Biochemist: The target is a protease complex subunit PrcB family protein from Virgibacillus.

Target sequence: MSDKLAFQKTKVDAAPDNVQEWIRQNRSKQQNKVFRENGKTYVVILLGQKTTGGYNVEMEQIRRAKTENGNSINLVSYSVTEPEQGSINIQVLTYPMAIAVLDGEVKGEFQFKRKKNGEK

Starting antibody Fv, numbered sequentially along each chain: VH: QVQLVESGPALVKPTQTLTLTCSFSGFSLSTVGTAVSWIRQPPGKALEWLALIDWEDDKYYSSSLKTRLTISKDTSKSQVVLTMTNMDPVDTATYYCARVSSTTTQSNYYFDLWGRGTLVTVSS VL: QPVLTQPPSASGTPGQRVTISCSGSSSNIGSSDVSWYQQVPGTAPKLLIYGNSSRPSGVPDRFSGSKSATSASLAISGLQSEDEADYYCAAWDYGLDFGFVFGGGTKLTVL

Computed backbone of the complex, before any changes:
Amino acid sequence: MSDKLAFQKTKVDAAPDNVQEWIRQNRSKQQNKVFRENGKTYVVILLGQKTTGGYNVEMEQIRRAKTENGNSINLVSYSVTEPEQGSINIQVLTYPMAIAVLDGEVKGEFQFKRKKNGEK
Amino acid sequence: QVQLVESGPALVKPTQTLTLTCSFSGFSLSTVGTAVSWIRQPPGKALEWLALIDWEDDKYYSSSLKTRLTISKDTSKSQVVLTMTNMDPVDTATYYCARVSSTTTQSNYYFDLWGRGTLVTVSS
Amino acid sequence: QPVLTQPPSASGTPGQRVTISCSGSSSNIGSSDVSWYQQVPGTAPKLLIYGNSSRPSGVPDRFSGSKSATSASLAISGLQSEDEADYYCAAWDYGLDFGFVFGGGTKLTVL
């Protein structure tokens, strides 16, 4: 059975300097990355550049599961709120993202799954 | 040897329910990042994605067909089953099952191996 | 409508370079890798390109792929008669119910 890992949300300015620098250089592109720094693990989801507001990224769950070969893997589930279709959208560049902090340098590969809103 | 084989071929009447079984070997749906998908192709027309079931038993369906489709798996039998209700002559097509692989996430999904396909004919 | 747009046809002569475009949106190509499939008439599709530009074992290096923003391109250099086939792009789409979307296919003729 997989175990849920505790995590806290954090903002870019509270992350370590190397995480902040990586985000600044990469936030225009959709991508995810994990950093292990100073006894903590930072999980970063970048949606890339958007031309409107109304996007929000929420990390829903991080859980540990065993693979078929007995190796452990960390599964990150997240959701994205998008602007409502048909609404008037203000044209402004945005860089939606989410950062989670976990205690300890969590070992193993991280995989990401985007869930529909309201899915487990 | 890795392969997937669709059941059939099939001849169904309008309004009947189609059931297709994909039997596969050489891999397991318990492997992280693995999925099995169904795709169809009407004669002379484009490929149309139908459904996917992944290693976590999460299921995804074509938006236009989701009310008619059900996908399920039996990992111990290495089978994936597609059910499609209320068949109509426009559903006549070759139906394929395919293995889906990924590296880290759904955004990396691709069909790395295809079955030979099975013809489903819906006649009036 | 097909979510990904491809030209319905393309042609070239042996040895020529041909490109096939694939246009999508932020919810598919803008958020996901593109893969390309070759289908010789009467056969099942075969993977040509995954991860936007990676070739599986057995696919010649004259096939190449690229992606920019919400569009992708398949290039075939040194065109050969056996390249005559239908070509499809595909990507995962987060826009509706989540799932794959395909292009409408491009019929390539070798003249």

Structural biologist: Every structure and binding outcome here is predicted from a modeled interface, not measured.

Biochemist: What does light p.Ser31Thr do?

Structural biologist: Ser31, in CDR-L1, makes a backbone hydrogen bond with target Gln30. Predicted affinity is essentially unchanged. Threonine only grazes Gln30, so that bond may matter little, or new heavy-chain contacts with target Lys113 and Lys116 may compensate.

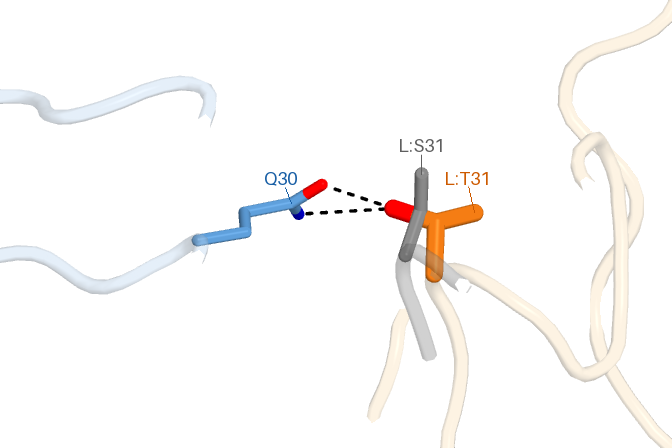
Light p.Ser31Thr near target Gln30, with the old side chain gray, the new one orange and target residues blue. Each close-up shows one of several predicted models, with close polar atoms joined by dashes; some don't hold up in repeat predictions, and the text doesn't count them.

Biochemist: And light p.Phe98Ile?

Structural biologist: Phe98, in CDR-L3, lies against target Arg114, Lys115 and Lys116. This mutant is a poorer predicted binder. Isoleucine keeps Arg114 and Lys116 but loses Lys115, and the antibody repositions. A broad ring probably covers the hydrocarbon stems of these basic residues better.

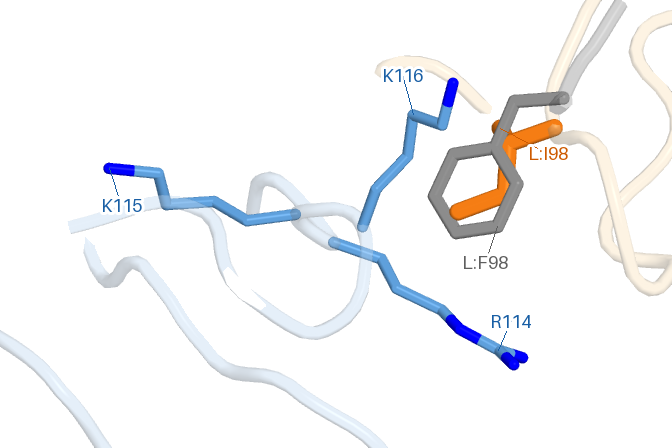
Light p.Phe98Ile with target Arg114, Lys115 and Lys116.

Biochemist: What about heavy p.Gly33Leu?

Structural biologist: Gly33, in CDR-H1, just brushes target Gln111. Computed binding holds steady. Leucine rests against Gln111, but heavy Thr105 loses its hydrogen bond to the backbone of target Phe112, so gains and losses may cancel.

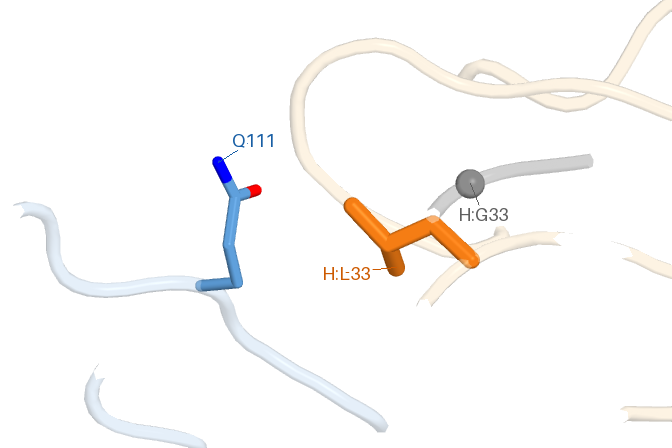
Heavy p.Gly33Leu beside target Gln111.

Biochemist: How does light p.Phe98Gly fare?

Structural biologist: This removes the ring that meets target Arg114 through Lys116, and predicted affinity decreases. Glycine makes no lasting contact, the binding geometry changes, and heavy Thr105 loses its bond to target Phe112. Together with isoleucine, this suggests the site needs a large, flat side chain.

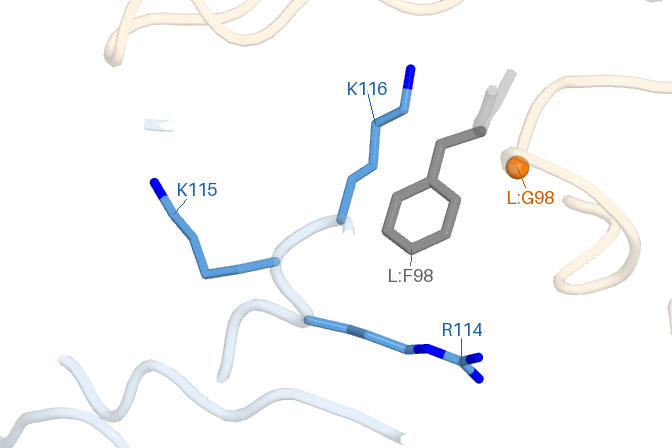
Light p.Phe98Gly with target Arg114, Lys115 and Lys116.

Biochemist: And light p.Tyr94Gly, in the same loop?

Structural biologist: Tyr94 leans on target Arg114. The mutant comes out behind in the prediction. Glycine hardly reaches Arg114, the antibody shifts, and heavy Thr103 and Thr104 lose their backbone hydrogen bonds with target Gln111 and Phe112. Aromatic rings suit arginine, and this one may also steady the neighboring CDR-H3.

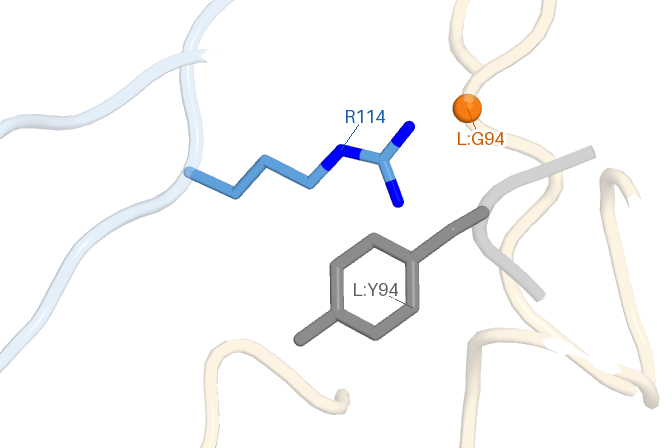
Light p.Tyr94Gly beside target Arg114.

Biochemist: What happens with heavy p.Trp55Lys?

Structural biologist: Trp55, in CDR-H2, sits against Leu75 on a target strand. The edit is computed to be unfavorable. Lysine gives up Leu75 and only skims target Lys66 and Thr67, while heavy Thr103 loses its bond to target Gln111. The likely costs are lost hydrophobic contact and added positive charge facing a basic surface.

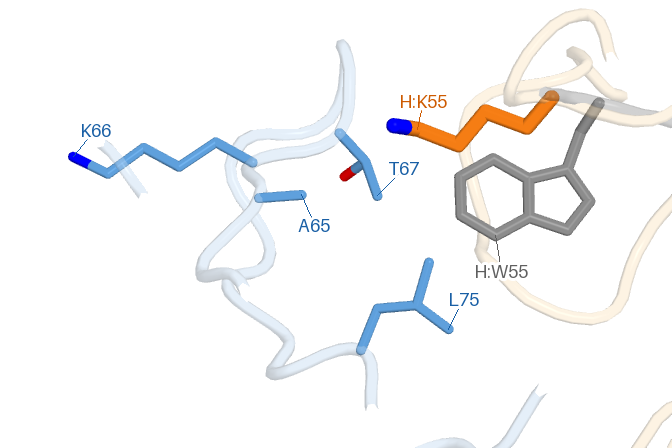
Heavy p.Trp55Lys with target Ala65, Lys66, Thr67 and Leu75.

Biochemist: And heavy p.Tyr60Asn?

Structural biologist: Tyr60, also in CDR-H2, has only a glancing contact with target Lys113. The mutant comes out level in the prediction. Asparagine makes no persistent contact, but in this arrangement there seems to be little to lose.

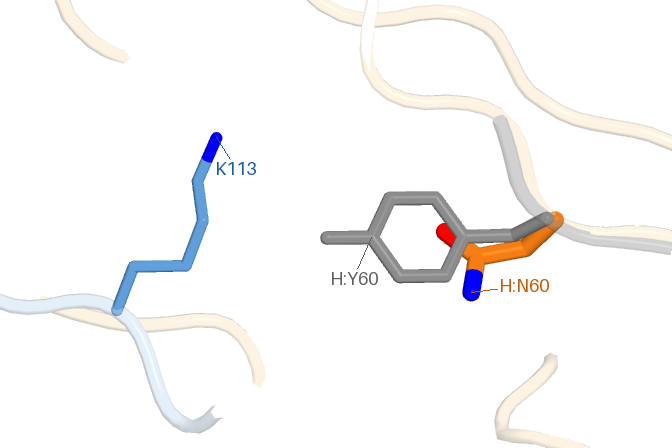
Heavy p.Tyr60Asn near target Lys113.

Biochemist: How about heavy p.Ser30Val?

Structural biologist: Ser30, in CDR-H1, sits at the fringe of target Glu68. Computed binding stays about the same. Valine does not engage the target, which suggests a peripheral position. Contacts gained elsewhere, including a salt bridge from heavy Glu56 to target Lys115, bring no net benefit.

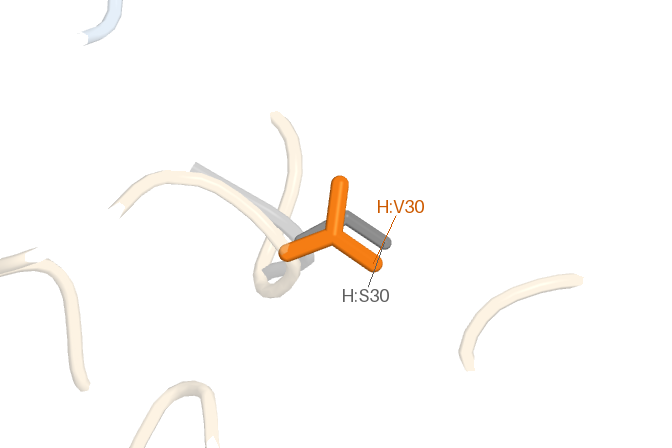
Heavy p.Ser30Val, with the old binder laid onto the new pose and no target residue close enough to draw.

Biochemist: What does light p.Gly30Ile do?

Structural biologist: Gly30, in CDR-L1, has no regular contact with the target. Predicted affinity shows no real change. Isoleucine makes none either, so the added bulk presumably has nothing to bind. The running best is still the starting design.

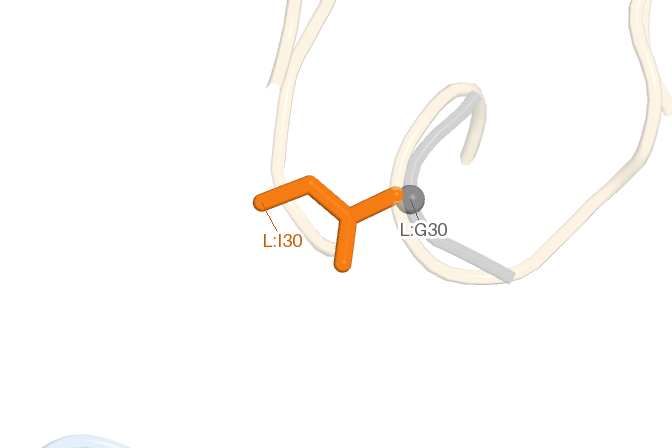
Light p.Gly30Ile, with no target residue close enough to draw.

Biochemist: And heavy p.Ser107Leu?

Structural biologist: Ser107, in CDR-H3, makes no consistent target contact. This mutant is a better predicted binder and becomes the running best. Leucine nestles against target Gln111, Phe112 and Lys113, and its backbone hydrogen-bonds to that of Phe112. The antibody resettles, and heavy Thr103, Thr104 and Thr105 give up their earlier hydrogen bonds to this strand. Heavy Trp55 now meets target Lys113, and heavy Glu56 pairs with target Lys115. Leucine probably anchors the loop by combining nonpolar contact with backbone pairing, outweighing both the lost bonds and a new approach of heavy Asp58 to the similarly charged target Glu119.

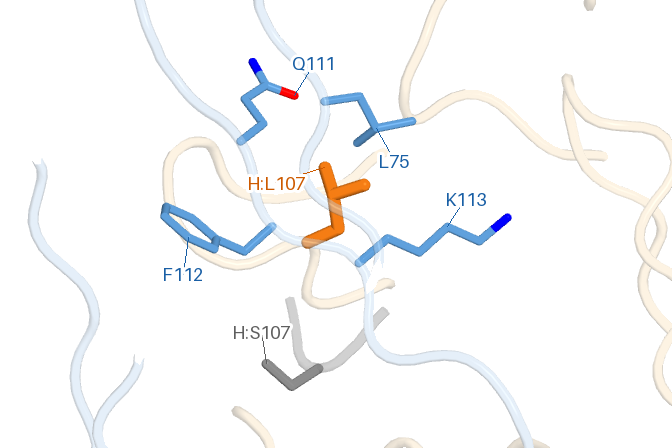
Heavy p.Ser107Leu with target Leu75, Gln111, Phe112 and Lys113, the old binder laid onto the new pose.

Biochemist: On that background, what about heavy p.Phe111Leu together with p.Asp112Gly?

Structural biologist: Both sit at the base of CDR-H3, and neither engages the target. Computed binding goes up, and both edits join the running best. The new residues make no contact either, but heavy Thr34 now touches target Glu68, and heavy Arg99 forms a salt bridge with it. Removing the aspartate might free Arg99, or the smaller side chains might let the loop adjust. Since the edits come together, neither can be credited alone.

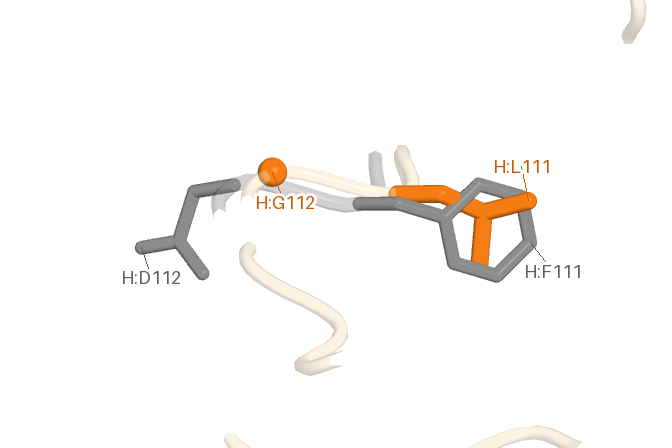
Heavy p.Phe111Leu and p.Asp112Gly, with no target residue close enough to draw.

Biochemist: What happens with heavy p.Leu107Trp?

Structural biologist: Leu107 lies along target Gln111, Phe112 and Lys113, with its backbone bonded to Phe112. Predicted affinity decreases. Tryptophan keeps the backbone bond and the Lys113 contact but no longer fits against Gln111 and Phe112, and heavy Gln106 loses contact with target Tyr78. Serine seems too small and polar here, and tryptophan too bulky.

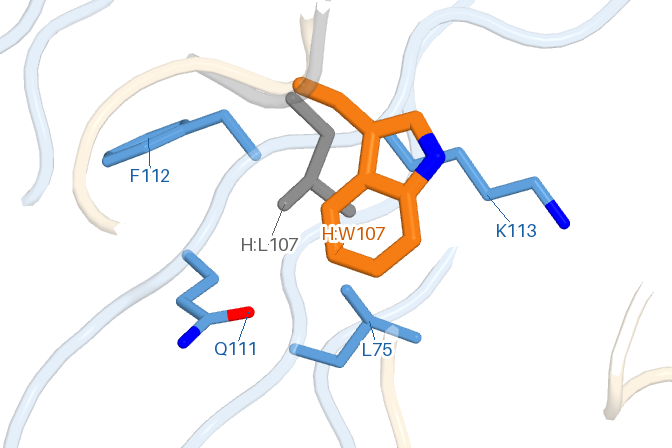
Heavy p.Leu107Trp with target Leu75, Gln111, Phe112 and Lys113.

Biochemist: And heavy p.Tyr60Val?

Structural biologist: In the running best, Tyr60 rests against target Lys116. The mutant comes out far behind in the prediction. Valine loses that contact, and the effect spreads: heavy Val32 loses target Ala65 and its backbone bond with Lys66, and heavy Thr34 loses target Glu68. Asparagine was tolerated when Tyr60 was scarcely engaged, so the ring may matter more in the present arrangement. Alternatively, branched valine may disturb the local structure in a way asparagine does not.

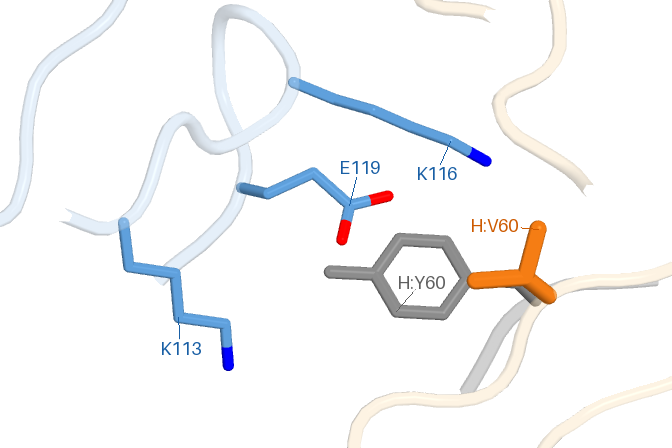
Heavy p.Tyr60Val with target Lys113, Lys116 and Glu119.

Biochemist: How does heavy p.Ala35Gly fare?

Structural biologist: Ala35, in CDR-H1, has no stable contact with the target. The edit is computed to be favorable and is carried forward. Glycine makes no contact either, and heavy Leu107 loses its contact with target Lys113. The contacts do not explain the gain, though removing a methyl group might give the loops room to settle.

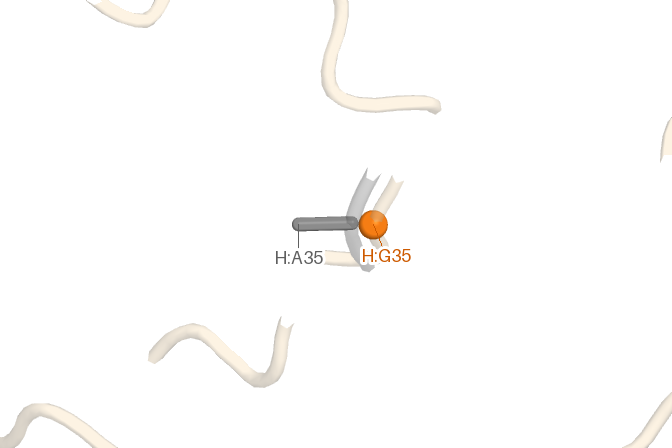
Heavy p.Ala35Gly, with no target residue close enough to draw.

Biochemist: Which design is best overall?

Structural biologist: The one carrying heavy p.Ala35Gly, p.Ser107Leu, p.Phe111Leu and p.Asp112Gly, with the light chain unchanged. It is a far better predicted binder than the starting design, and its interface is modeled with confidence.

Final sequence: VH: QVQLVESGPALVKPTQTLTLTCSFSGFSLSTVGTGVSWIRQPPGKALEWLALIDWEDDKYYSSSLKTRLTISKDTSKSQVVLTMTNMDPVDTATYYCARVSSTTTQLNYYLGLWGRGTLVTVSS VL: QPVLTQPPSASGTPGQRVTISCSGSSSNIGSSDVSWYQQVPGTAPKLLIYGNSSRPSGVPDRFSGSKSATSASLAISGLQSEDEADYYCAAWDYGLDFGFVFGGGTKLTVL

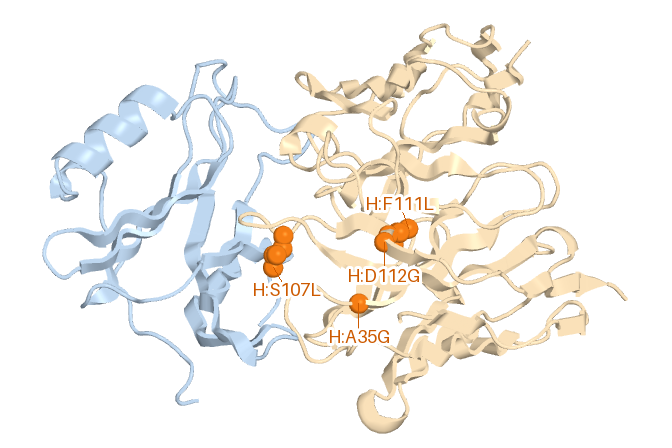
The whole final complex, with the target pale blue, the binder pale orange and the side chains that differ from the start as orange spheres.

Biochemist: So what does this target want from a binder?

Structural biologist: The predictions favor a binder that follows the target strand from Gln111 to Arg114 and the basic loop after it. Heavy Thr105 and Leu107 pair with the backbone of target Phe112, and position 107 does best with a medium-sized hydrophobic side chain. Aromatic rings suit the long basic residues: heavy Trp55 on target Lys113, heavy Tyr60 on Lys116, light Tyr94 on Arg114, and light Phe98 across Arg114 to Lys116.

The model also shows contacts that no edit tests directly. Heavy Asp54, Glu56 and Asp58 supply negative charge for target Arg63, Lys113 and Lys115, while heavy Arg99 pairs with target Glu68. Heavy Val32 meets target Ala65, Lys66 and Ile73, and heavy Gln106 hydrogen-bonds to target Asn32 and Tyr78.

Away from the contacts, the predictions favor glycine at heavy 35 and the leucine and glycine combination at heavy 111 and 112. Added bulk at heavy 30 or 33, or at light 30, brings no computed gain. The changes to avoid are trimming the aromatic rings that meet the basic stretch, putting lysine at heavy 55, and crowding heavy 107 with tryptophan.